Client: The target is putative gem-associated protein 7 from Aspidochirotida: MNPNVNNTDQEDRAFLRRRFLQCLVAQRNEAAVFRMHNGLVVNAKFGTMDIDFLRIHVSALETPMGIVPEAIIRTRDIISFAFPSTP

The starting binder is a nanobody: QVQLVESGGGLVQPGGSLRLSCAASGFISRYDAMGWYRQAPGKQRELVARFTRDGIINYADSVKGRFTISGDNAKNTVYLQMNSLKPEDTAVYYCNAADSPPEYGGITFHYWGQGTQVTVSS

Predicted starting complex, target first:
Amino acid sequence: MNPNVNNTDQEDRAFLRRRFLQCLVAQRNEAAVFRMHNGLVVNAKFGTMDIDFLRIHVSALETPMGIVPEAIIRTRDIISFAFPSTP
Amino acid sequence: QVQLVESGGGLVQPGGSLRLSCAASGFISRYDAMGWYRQAPGKQRELVARFTRDGIINYADSVKGRFTISGDNAKNTVYLQMNSLKPEDTAVYYCNAADSPPEYGGITFHYWGQGTQVTVSS
Repeated sequence: MNPNVNNTDQEDRAFLRRRFLQCLVAQRNEAAVFRMHNGLVVNAKFGTMDIDFLRIHVSALETPMGIVPEAIIRTRDIISFAFPSTP
Repeated sequence: QVQLVESGGGLVQPGGSLRLSCAASGFISRYDAMGWYRQAPGKQRELVARFTRDGIINYADSVKGRFTISGDNAKNTVYLQMNSLKPEDTAVYYCNAADSPPEYGGITFHYWGQGTQVTVSS
């Protein structure tokens, strides 16, 4: 393993972040399940994640009172999210 | 069910003015923020103007000094006064309301109208 300097580590993190965001593009409009720190489980269609990783944009968010057309979920409030139709 | 209905769009010459209205089906004071977005053909929807429940107002740089957002709680209506219109202001303008219910902590709901066309052309 190369004893990387801080610049190399920053380049690796930037590359992995870009790859992760690129993988998420393939999940656009796919059903997603979000497990929230407050215990809530939320079903919505995945839209996109902001490049700063702070927010996820979703559509057709399900609530007991009906479907919310669009919503934004703060990533720090998410324990996990998954795409049930994709391994 | 939240409903937002925009009106006041139309065709106007450069340098002209229009006032857009967004009638809400409920009290506008209940929302964390309300505002206007626009989308020109082939472009992403962009923020034009927004005000928050705390009284903060944000404008896109391209409209500062020309556009003014305001609200009328008694009429449940949000307005966008557009002055000194330019051809690059041509777009469909959408009213937006944002709500962050406490039981959905970390989630902000966004509600949109169907849009009103603004065309600035000689």

Where do they meet?

Consultant: All structures and binding effects here are inferred by computation, not observed. Numbering runs sequentially along each chain, without an antibody scheme. The binder's CDR3 lies along a target strand, its G106, T108 and H110 forming backbone hydrogen bonds with target R74, I72 and E70. Binder Y104, I107, F109 and Y111 cover a mostly hydrophobic surface, and framework W112 hydrogen-bonds to target E70. Each candidate is built from the reference, the best design so far.

Client: Evaluate how F109E affects this binder.

Consultant: It probably falls far below the reference. F109 rests on target L61 and V68, while the candidate has no reliable placement. A charge likely suits this greasy patch poorly.

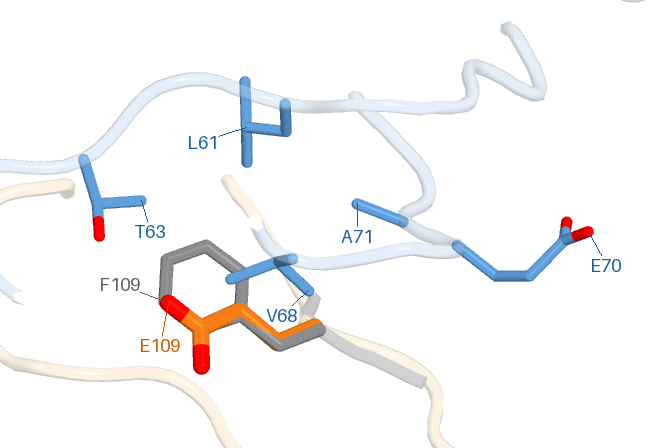
F109E near target L61 and V68, with the old side chain gray, the new orange and target residues blue. Throughout, dashed lines are the polar contacts of just the one model drawn; some don't hold up in repeat predictions, and the text doesn't count them.

Client: True or false: Y104F, I107L and Y111M together would favor binding.

Consultant: False; they are predicted to disfavor it strongly. In the reference, Y104 touches target L40 and T63, I107 touches M36, L61 and I73, and Y111 touches V68 and P69. No dependable complex emerges to show which change matters.

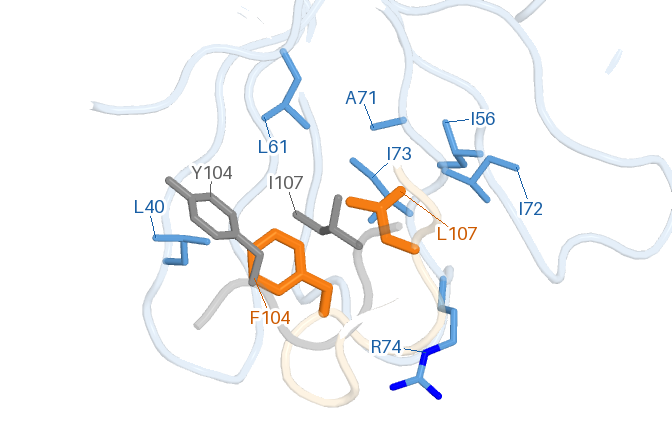
I107L and Y104F overlaid on the reference pose, near target L40, L61 and I73.

Client: What consequence does I107L alone have?

Consultant: Predicted binding becomes much weaker, with no settled pose. Leucine is similarly hydrophobic but branches farther from the backbone, so the fit against target M36, L61 and I73 seems to depend on shape.

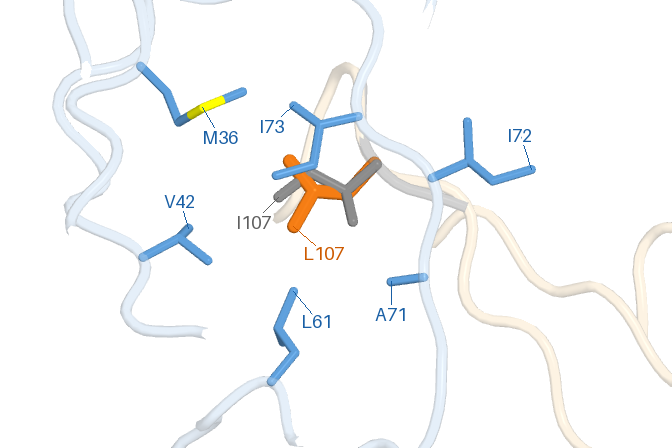
I107L among target M36, L61 and I73.

Client: Assess whether G105D with G106N damages binding.

Consultant: It does; modelled binding suffers badly. G105 only grazes target M36, N38 and D77, while G106 bonds to R74. The candidate's placement is uncertain, but losing both glycines may restrict the loop unfavorably.

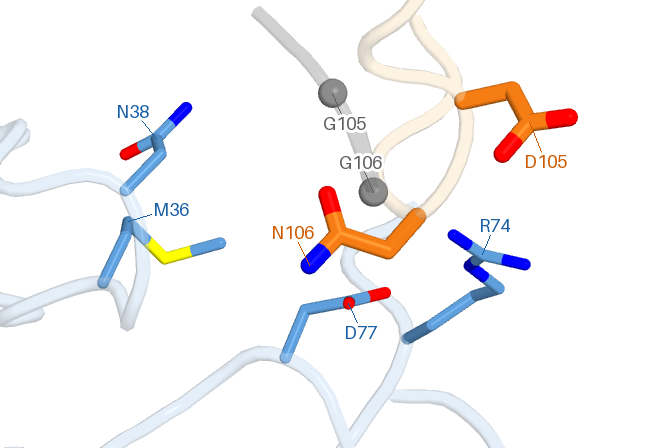
G105D and G106N overlaid on the reference pose, near target N38, R74 and D77.

Client: Does G106P with I107V weaken the interaction?

Consultant: Yes, severely in the prediction, leaving no convincing pose. Proline constrains the backbone that pairs with target R74, and valine offers less bulk to M36, L61 and I73. Either could be responsible.

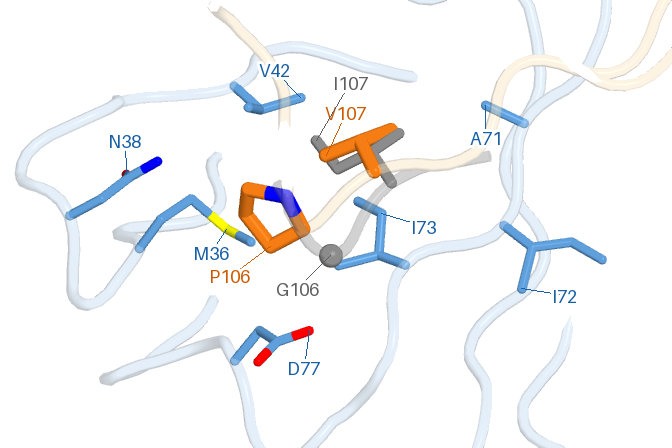
G106P and I107V near target M36, I73 and D77.

Client: How does Y104W with F109W compare with the reference?

Consultant: It probably underperforms. W104 keeps target L40 and T63 and adds V42 and L61; W109 keeps L61 and V68 and adds T63. These broader contacts don't explain the decline.

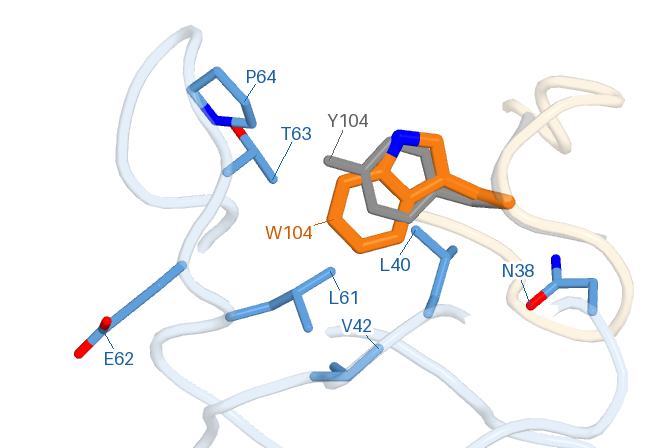
Y104W near target L40, V42, L61 and T63.

Client: True or false: G105P would favor binding.

Consultant: True, as predicted, and this becomes the reference. Where glycine merely brushes the target, proline sits against its N38. The ring may also hold the loop in a useful shape.

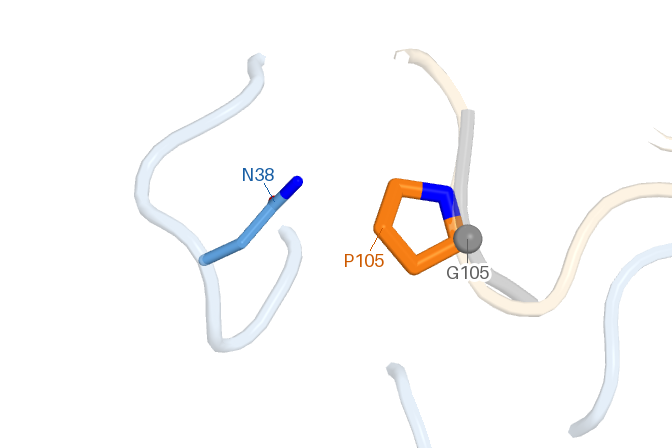
G105P beside target N38.

Client: What do Y104L, G106I and I107Y do to binding?

Consultant: It is expected to become far weaker. The reference has Y104 on target L40, V42 and T63, G106 bonded to R74, and I107 on M36 and I73. The candidate cannot be placed reliably, and the three effects can't be separated.

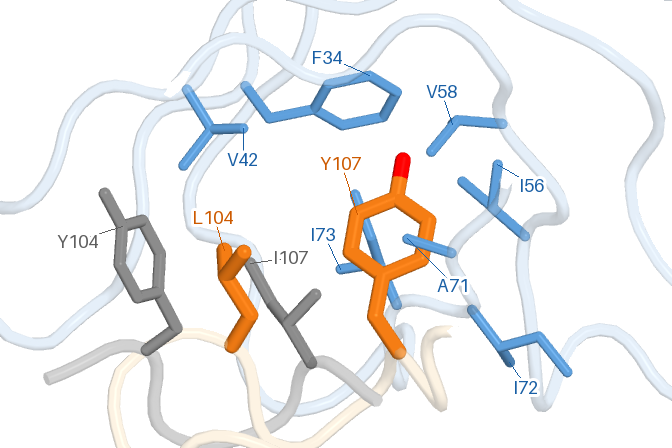
I107Y and Y104L overlaid on the reference pose, near target V42 and I73.

Client: Assess whether D99L with H110Y damages binding.

Consultant: It doesn't; predicted binding improves, and both carry forward. Y110 keeps histidine's backbone bond to target E70 and its packing against E70 and I72. Position 99 has no lasting contact before or after, so the contacts leave the gain unexplained.

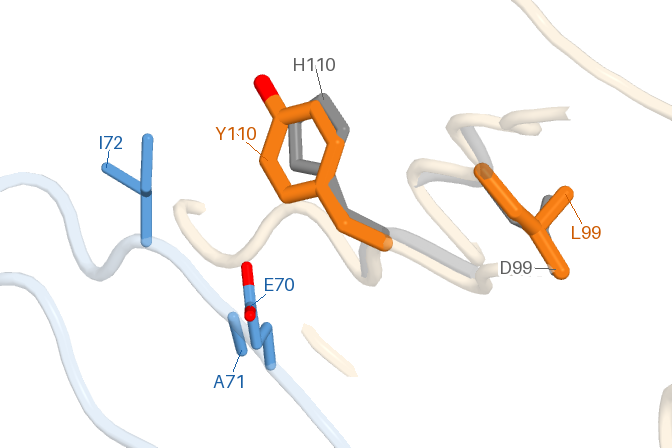
H110Y and D99L, with target E70 and I72.

Client: Does G106F weaken the interaction?

Consultant: Yes, the computed interaction weakens greatly. The backbone bond to target R74 survives and the ring meets R74 and D77, but binder P105 loses target N38 and I107 loses M36. The added bulk seems to displace its neighbors.

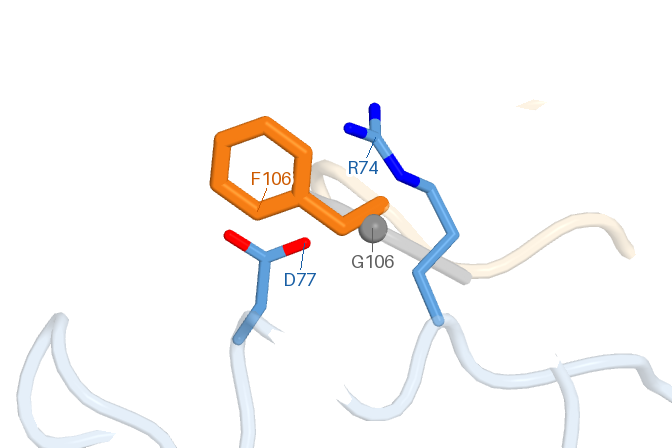
G106F beside target R74 and D77.

Client: Evaluate G106Y against the reference.

Consultant: It probably underperforms by a wide margin. Tyrosine also keeps the backbone bond and leans on target R74 and D77, while binder P105 again leaves target N38.

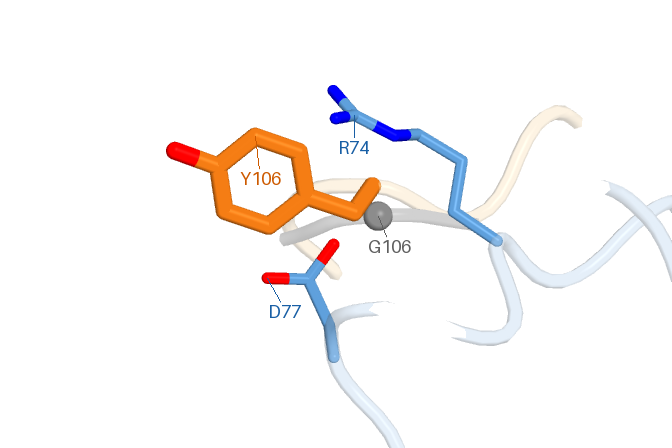
G106Y beside target R74 and D77.

Client: True or false: G106K, Y110L and Y111R would favor binding.

Consultant: False; predicted binding drops sharply. K106 reaches target D77 but loses the backbone bond to R74 and puts a like charge near it. L110 keeps tyrosine's contacts, whereas R111 gives up target V68 and P69. Elsewhere, binder I107 gains target V42, but P105 loses N38 and F109 loses T63.

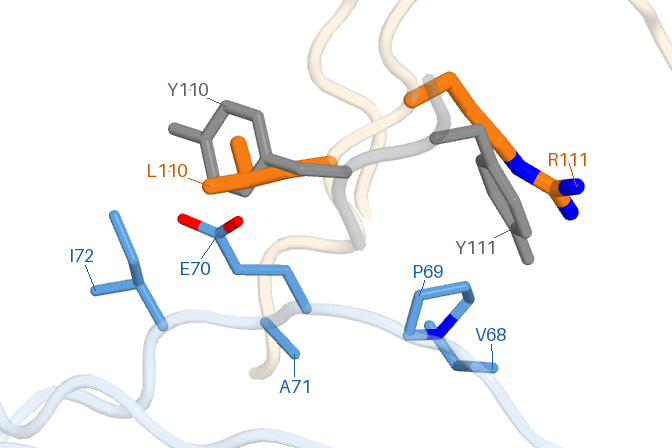
Y110L and Y111R near target V68, P69, E70 and I72.

Client: What consequence do R30S, Y31L and Y110L have?

Consultant: Modelled binding becomes stronger, making this the reference. Binder positions 30 and 31, in CDR1, have no consistent target contact either way. L110 retains the bond to target E70 and the packing against E70 and I72. Nothing here singles out a cause.

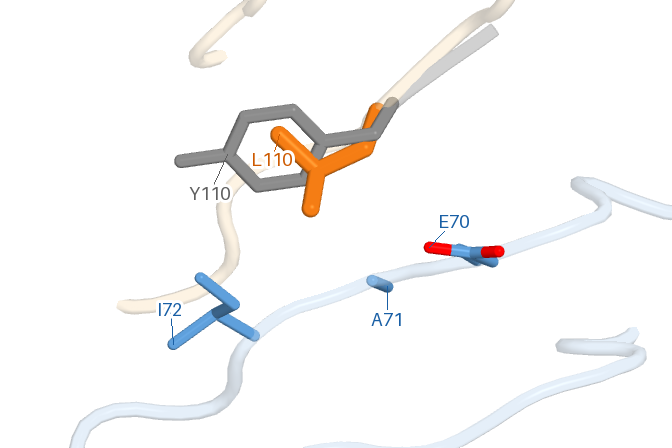
Y110L beside target E70 and I72.

Client: Assess whether Y104I, L110V and Y111F damage binding.

Consultant: They do; expected binding suffers heavily. I104 keeps target L40 but loses T63, and F111 slips off P69, while V110 preserves leucine's contacts. The tyrosines' reach or hydroxyls may matter, though neither change is isolated.

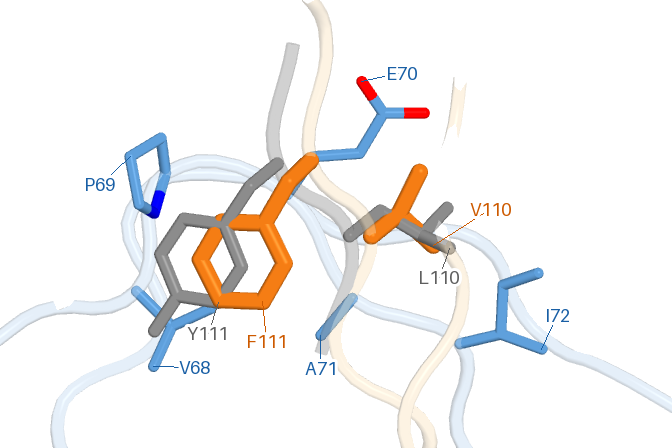
L110V and Y111F near target P69, E70 and I72.

Client: Does F109W with L110E weaken the interaction?

Consultant: Yes, it is predicted to. W109 still covers target L61, T63 and V68. E110 keeps leucine's contacts but brings a negative charge close to target E70. Repulsion or the larger ring could contribute.

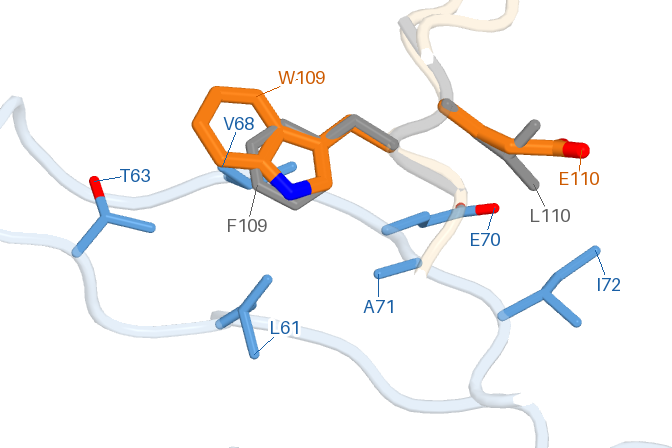
F109W and L110E near target L61, V68 and E70.

Client: Evaluate how Y104R affects the binder.

Consultant: It probably trails the reference. Arginine still lies on target L40 and T63, and binder Q1 gains a hydrogen bond to the backbone of target M65. However, P105 loses target N38 and F109 loses L61 and T63, suggesting that the loop shifts.

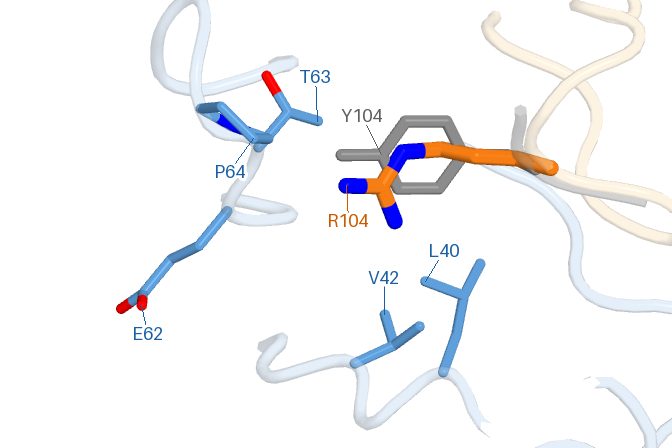
Y104R near target L40 and T63.

Client: True or false: G106A, F109Q and Y111I would favor binding.

Consultant: False; a large loss is predicted, with no trustworthy pose. In the reference, G106 bonds to target R74, F109 covers L61, T63 and V68, and Y111 meets P69. Polar glutamine may suit that patch poorly, as glutamate seems to, but all three changes are suspects.

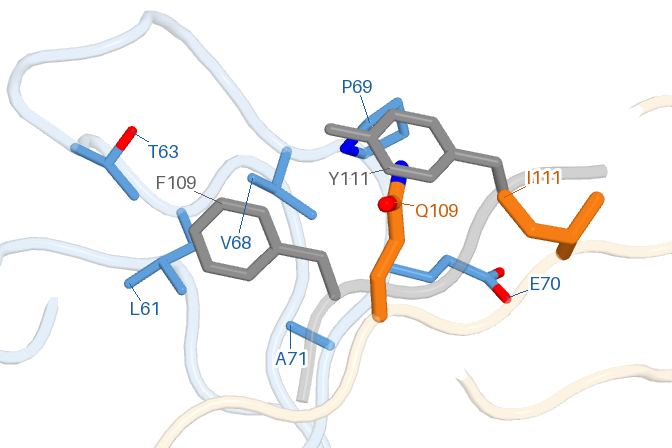
F109Q and Y111I near target L61, V68 and P69.

Client: What consequence does G106W have?

Consultant: Computed binding becomes much weaker. Tryptophan keeps the bond to target R74 and adds contacts with M36, N38 and D77, while binder P105 loses N38 and I107 loses M36. It apparently crowds out its neighbors.

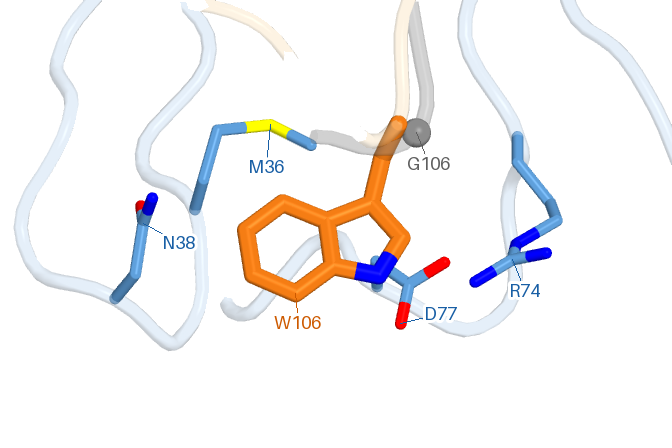
G106W among target M36, N38, R74 and D77.

Client: Which design is best overall?

Consultant: The one carrying R30S, Y31L, D99L, G105P and H110L: QVQLVESGGGLVQPGGSLRLSCAASGFISSLDAMGWYRQAPGKQRELVARFTRDGIINYADSVKGRFTISGDNAKNTVYLQMNSLKPEDTAVYYCNAALSPPEYPGITFLYWGQGTQVTVSS

It is predicted to bind far better than the start, with a confidently modelled interface.

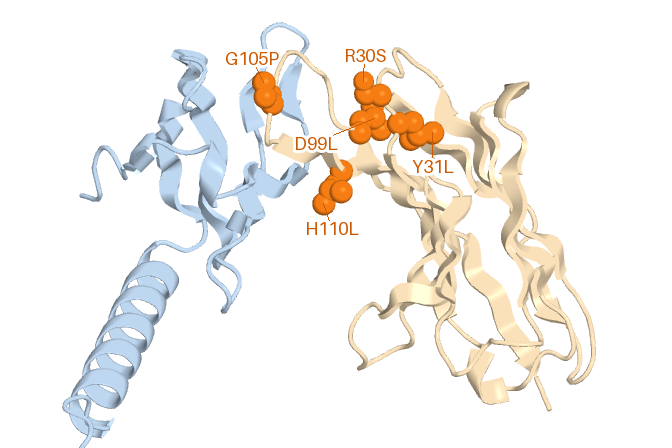
The final complex, target pale blue and binder pale orange, with side chains changed from the start as orange spheres.

Client: What does this target want from a binder?

Consultant: The predictions favor a CDR3 whose backbone at 106, 108 and 110 pairs with target R74, I72 and E70, with framework W112 also bonding to E70. On the hydrophobic surface they favor isoleucine at binder 107, phenylalanine at 109 and tyrosines at 104 and 111, though 111 is only ever changed alongside other positions. Proline suits 105 and glycine suits 106. Position 110 is more permissive, with tyrosine and leucine both appearing in improved candidates.

They disfavor bulk at 106, charge at 104 or 109, leucine at 107 and, less certainly, like charges beside target E70 or R74. Extra contacts alone don't ensure better predicted binding, especially when neighboring residues lose theirs.